Student: The target is a WGR domain-containing protein from a Candidatus Competibacteraceae bacterium.

Target sequence: MQSTPHTQPTTMIYAVDTWQHLRWHKDTRYYDAQLHQDLWGQWVLTCAWGRRNSKLGQVRHTPCETYQQGLDLLQATIKRRKQRGYVLVES

Starting nanobody sequence: QVQLVESGGGLVQAGGSLRLSCAASERTISDMDTGWFRQAPGKEREFVAAISWDGGRIDYADSVKGRFTISRDNNKNTISLQMNSLKPEDTAVYYCAAEEISLRRGRLRVPIHWGQGTQVTVSS

All structures and outcomes here are computed predictions, not measurements.

The first candidate changes the binder's D to Q at position 59. Does it attach better?

Tutor: No, it is predicted to attach about as before. Either side chain at this CDR2 position rests against target W40, so the charge seems dispensable. The starting design stays.

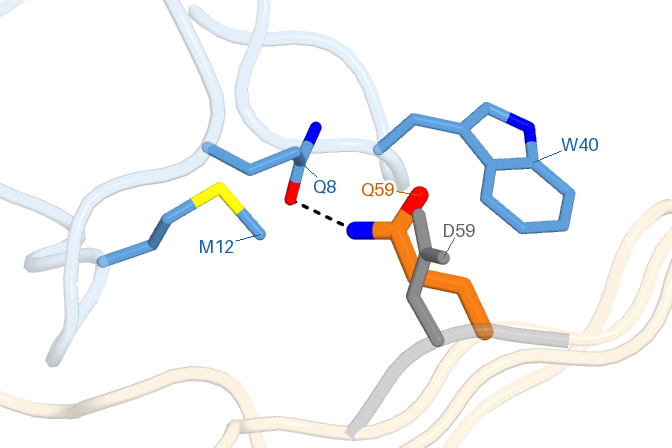
Binder D to Q at position 59, with the old side chain gray, the new one orange, and target Q8, M12 and W40 blue. The close-ups each come from a single predicted structure, whose polar contacts are dashed; the discussion ignores those that don't recur across predictions.

Student: Is binding preserved with E to L at position 99?

Tutor: Preserved and improved, in the prediction. In CDR3, E99 puts a negative charge beside target D38. Leucine gives up a hydrogen bond to the backbone of target L39 but still touches both residues, so relief of charge repulsion is the likely benefit. The binder also shifts, and its D59 replaces its D33 as the hydrogen-bond partner of target W40. This becomes the best design so far.

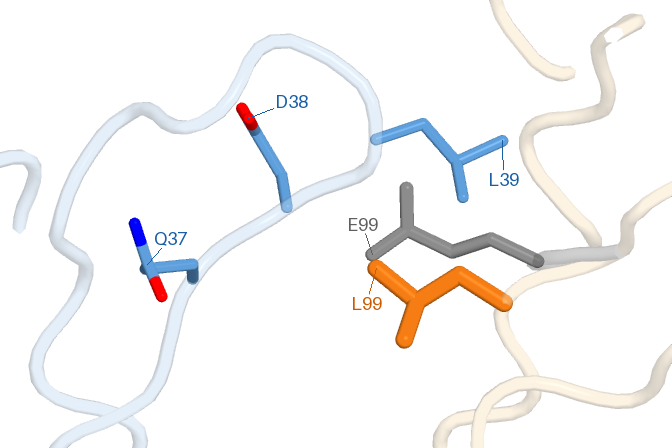
Binder E to L at position 99, with target Q37, D38 and L39.

Student: Is binding preserved, improved or reduced after adding G to S at position 106 and P to K at position 111?

Tutor: Predicted binding is greatly improved. Serine keeps glycine's backbone hydrogen bond to target R23, adds another through its side chain, and meets target Y30 and R52. Binder position 111, also in CDR3, has no lasting target contact before or after. This candidate alone cannot separate the two mutations, and both join L99 in the best design so far.

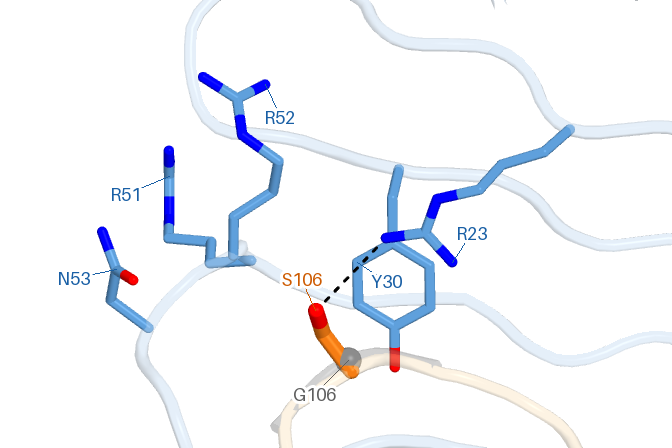
Binder G to S at position 106, with target R23, Y30 and R52.

Student: Do D to I at position 59 and L to N at position 103 make the binder less effective?

Tutor: Yes, it is predicted to be less effective. Isoleucine still touches target W40 but cannot hydrogen-bond to it. In CDR3, L103 covers a largely nonpolar patch of target Y30, A48, G57 and V59, whereas asparagine only touches V59 and hydrogen-bonds to Y30. Binder L108 also loses hold of target Q34. Poorer nonpolar packing is a plausible cause, though either mutation could be responsible. Neither is kept.

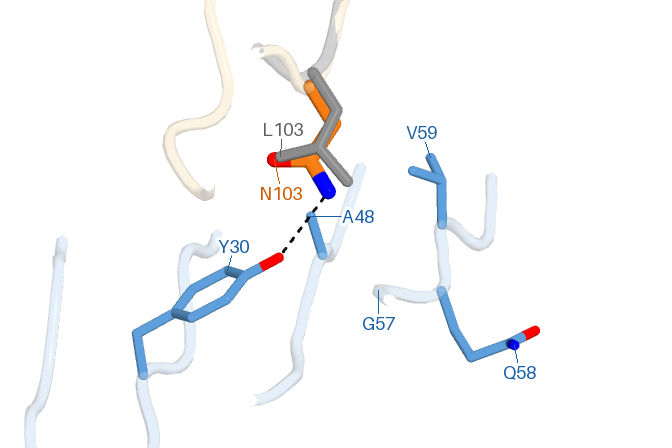
Binder L to N at position 103, with target Y30, A48, G57 and V59.

Student: Does the binder attach better after R to V at position 57?

Tutor: No, modelled binding is about as before. Valine lies against target W40 just as arginine does, suggesting that this CDR2 contact needs no positive charge. The binder keeps R57.

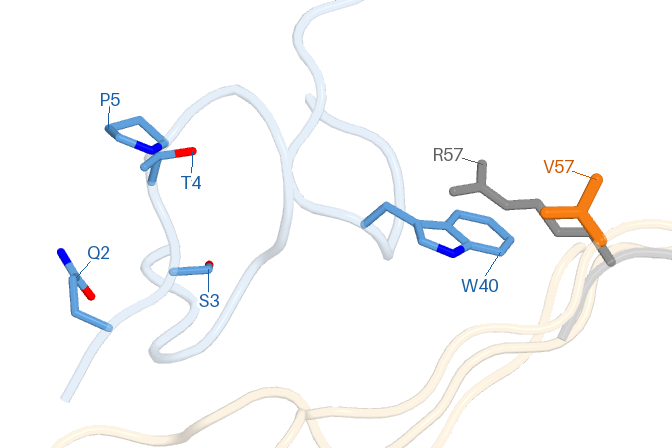
Binder R to V at position 57, with target P5 and W40.

Student: Is binding preserved on going back from S to G at position 106?

Tutor: Yes, it is predicted to be essentially preserved. The side-chain hydrogen bond to target R23 goes, along with packing against target Y30 and R52, while the backbone bond remains. This points to P to K at position 111 as the main source of the earlier large gain. Contacts do not explain that, though removing proline may let the loop settle differently. With no improvement here, S106 stays in the binder.

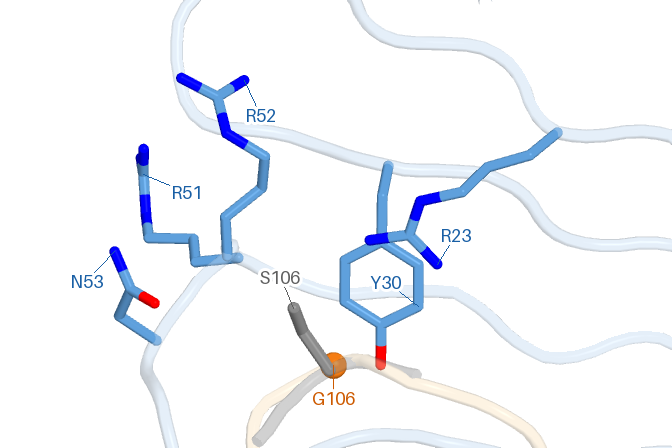
Binder S to G at position 106, with target R23, Y30 and R52.

Student: Is binding preserved, improved or reduced following R to W at position 57 and L to K at position 99?

Tutor: Preserved, by prediction. Tryptophan stays against target W40 and also reaches target P5 and H6. Lysine touches target L39 and hydrogen-bonds to target H36 and the Q37 backbone. That fits the idea that avoiding negative charge at binder position 99 matters more than having leucine. Neither mutation is carried forward.

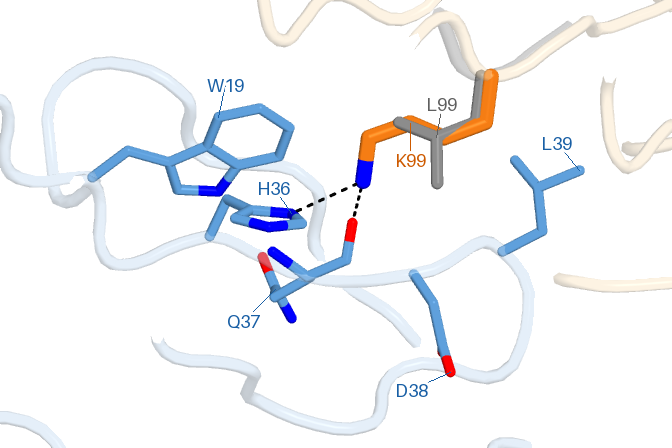
Binder L to K at position 99, with target H36, Q37, D38 and L39.

Student: Does I to A at position 58 make the binder less effective?

Tutor: No, it is expected to be about equally effective. Although its CDR2 neighbours touch target W40, this position makes no consistent target contact with either side chain. Isoleucine stays.

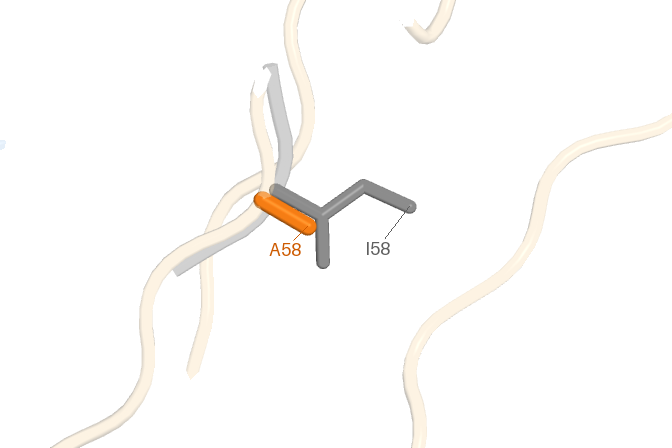
Binder I to A at position 58, with no target residue near enough to draw.

Student: Does it attach better with A to P at position 97 and S to T at position 106?

Tutor: No, predicted attachment is much the same. At the base of CDR3, proline presses on target L39, which alanine only grazes, but binder F37 loses its own contact there. Threonine retains a hydroxyl and repeats serine's contacts with target R23, Y30 and R52. Neither is adopted.

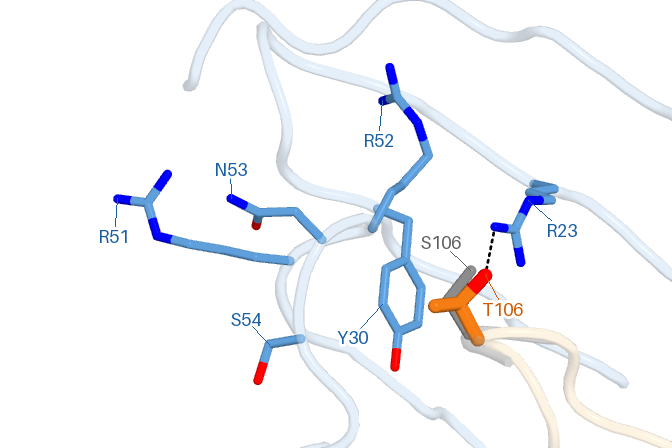
Binder S to T at position 106, with target R23, Y30 and R52.

Student: Is binding preserved with R to S at position 107?

Tutor: Yes, computed binding is essentially preserved. This CDR3 arginine forms a salt bridge with target E90 but also lies against the positively charged target R23. Serine loses the bridge and hardly reaches R23, so lost attraction and relieved repulsion may cancel. Arginine stays.

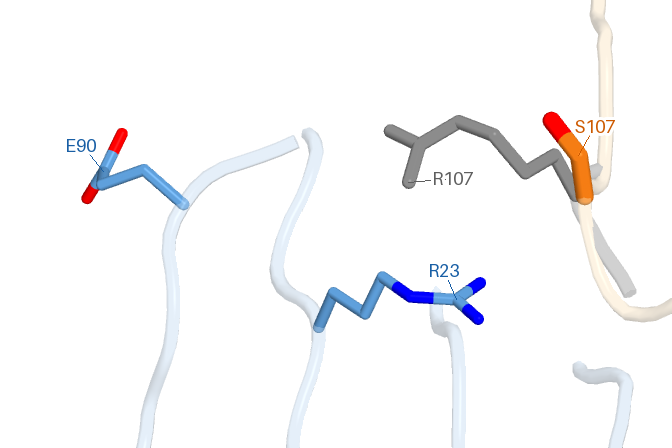
Binder R to S at position 107, with target R23 and E90.

Student: What happens to binding after D to N at position 31?

Tutor: It is predicted to be preserved. Neither side chain at this CDR1 position steadily engages the target, and the mutation is not kept.

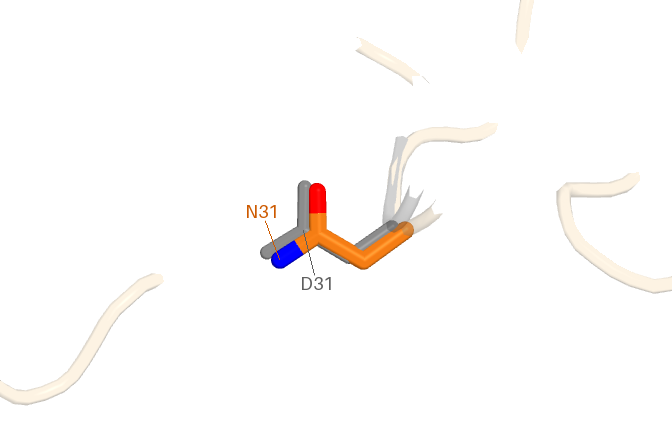
Binder D to N at position 31, with no target residue close enough to show.

Student: Does R to N at position 57 render the binder less effective?

Tutor: No, it is modelled as about equally effective. The shorter asparagine only brushes target W40, which suggests that arginine's packing there contributes little. The best design so far is unchanged.

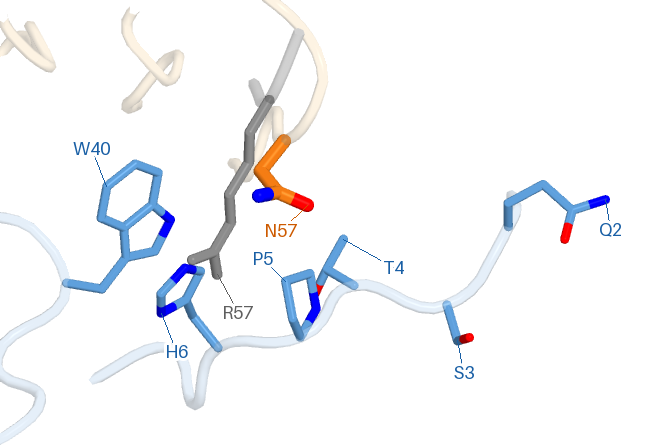
Binder R to N at position 57, with target P5, H6 and W40.

Student: Does the binder attach better after D to N at position 59?

Tutor: No, about as before in the prediction. The neutral amide keeps both the packing and the hydrogen bond with target W40, again suggesting that the charge is unnecessary. Aspartate remains.

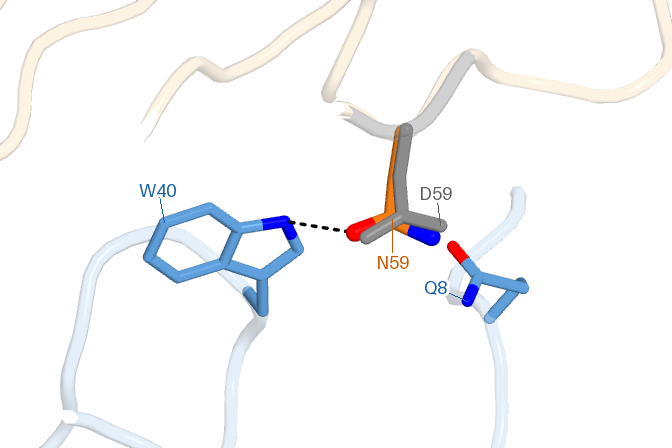
Binder D to N at position 59, with target Q8 and W40.

Student: Is binding preserved in the candidate with R to F at position 57?

Tutor: Yes, predicted binding essentially holds. Phenylalanine takes over arginine's contact with target W40, while binder D59 loses its contacts with that residue. An aromatic ring brings no evident advantage and is not kept.

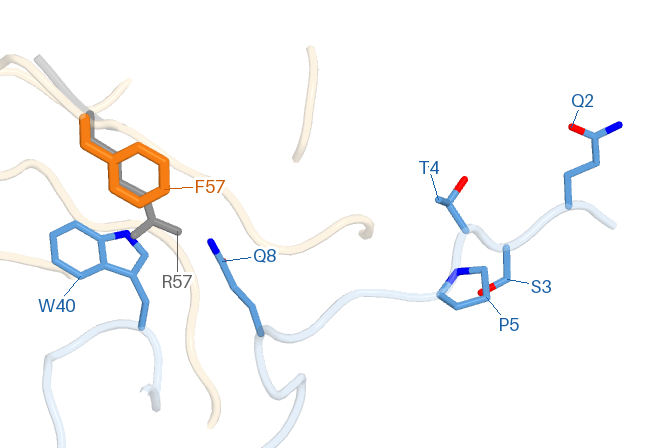
Binder R to F at position 57, with target P5, Q8 and W40.

Student: Is binding preserved, improved or reduced following I to L at position 112?

Tutor: Preserved, as modelled. This CDR3 isoleucine touches target Y14, W19 and L39, while leucine, equally nonpolar but differently branched, keeps only Y14. The contacts do not explain why that costs so little. Isoleucine stays.

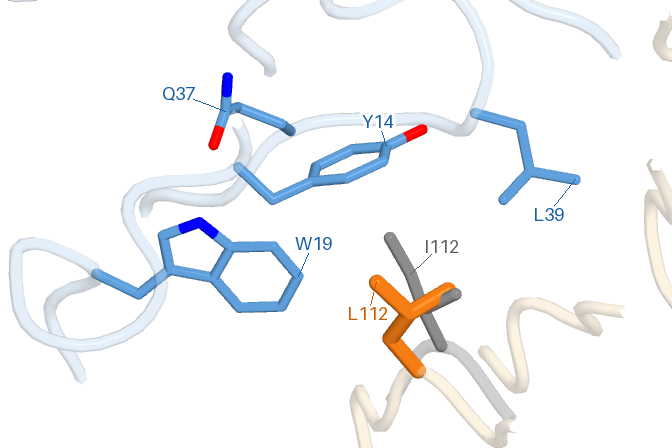
Binder I to L at position 112, with target Y14, W19 and L39.

Student: Does S to N at position 106 make the binder less effective?

Tutor: No, it is predicted to do about as well. Asparagine reproduces serine's contacts and adds a hydrogen bond to the backbone of target R52. Such a bond may merely replace one to water. Serine is retained.

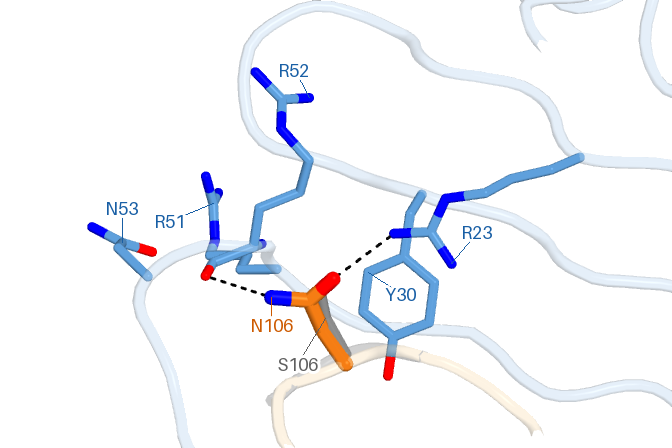
Binder S to N at position 106, with target R23, Y30 and R52.

Student: Does it attach better with D to E at position 31?

Tutor: No, expected binding is about as before. The longer acid still finds no stable partner on the target, so aspartate stays.

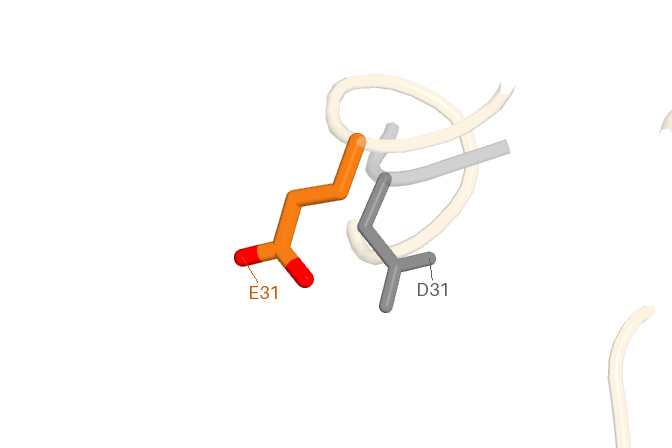
Binder D to E at position 31, with no target residue within drawing range.

Student: Is binding preserved with S to D at position 106?

Tutor: Yes, essentially preserved in the prediction. Aspartate forms a salt bridge with target R23, where serine offers a hydrogen bond, and also bonds to the backbone of target N53. Meanwhile, binder L103 loses contact with target Y30. The acid suits these basic surroundings but brings no net gain and is not kept.

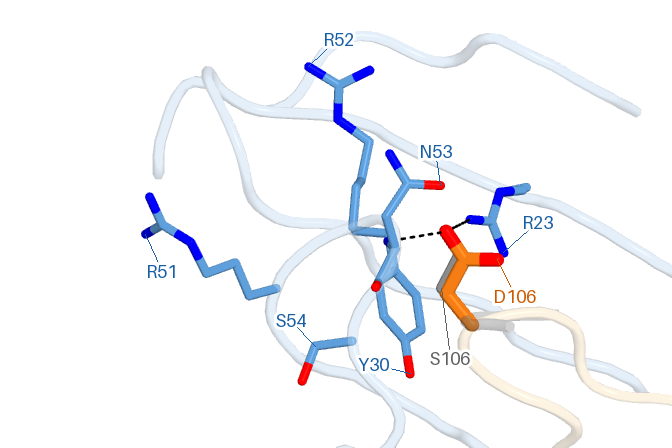
Binder S to D at position 106, with target R23, Y30, R52 and N53.

Student: Is binding preserved, improved or reduced following G to W at position 35 and R to Q at position 109?

Tutor: Predicted binding is greatly reduced. In CDR1, G35 scarcely meets target L39, whereas tryptophan lies against target Y14 and L39. Binder F37 loses target L39, and binder D33 and F47 lose target W40. In CDR3, glutamine drops arginine's faint contact with target Q34. The bulky ring probably disrupts neighbouring packing, but the two mutations are not tried separately. Neither is kept.

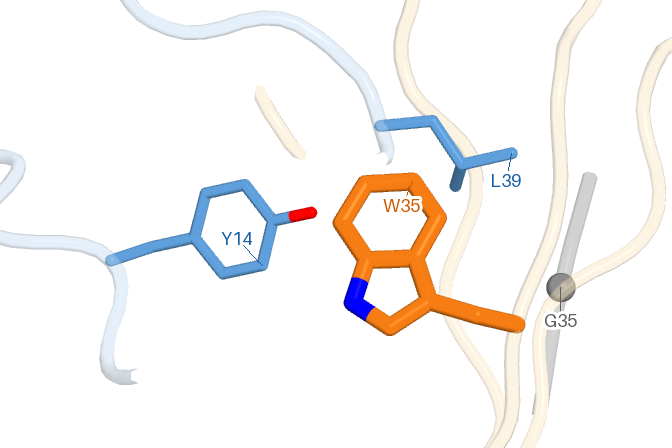
Binder G to W at position 35, with target Y14 and L39.

Student: Which design is best overall?

Tutor: The third candidate, combining E to L at position 99, G to S at position 106 and P to K at position 111. It is predicted to bind far better than the start, with a confidently modelled interface.

Final sequence: QVQLVESGGGLVQAGGSLRLSCAASERTISDMDTGWFRQAPGKEREFVAAISWDGGRIDYADSVKGRFTISRDNNKNTISLQMNSLKPEDTAVYYCAALEISLRRSRLRVKIHWGQGTQVTVSS

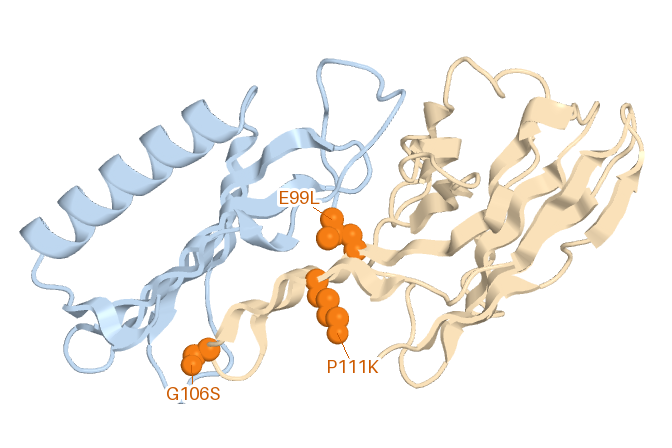
The final complex, with the target pale blue, the binder pale orange and side chains that differ from the start as orange spheres.

Student: What does this target want from a binder?

Tutor: The predictions favor largely nonpolar cover for two areas. Binder F37, F47, L99, I112 and W114 gather around target Y14, L39 and W40, while binder I101, L103, L108 and V110 lie across the target's strands.

They also favor a non-acidic residue at binder position 99, beside target D38, and apparently lysine over proline at 111. Binder positions 57 and 106 accept varied side chains, and extra hydrogen bonds there bring no clear predicted gain.

The combinations to avoid are a bulky residue at binder position 35 with glutamine at 109, and a polar residue at 103 with isoleucine at 59. By inference from those pairs, the safer choices are to keep 35 small, 103 hydrophobic and 59 able to hydrogen-bond.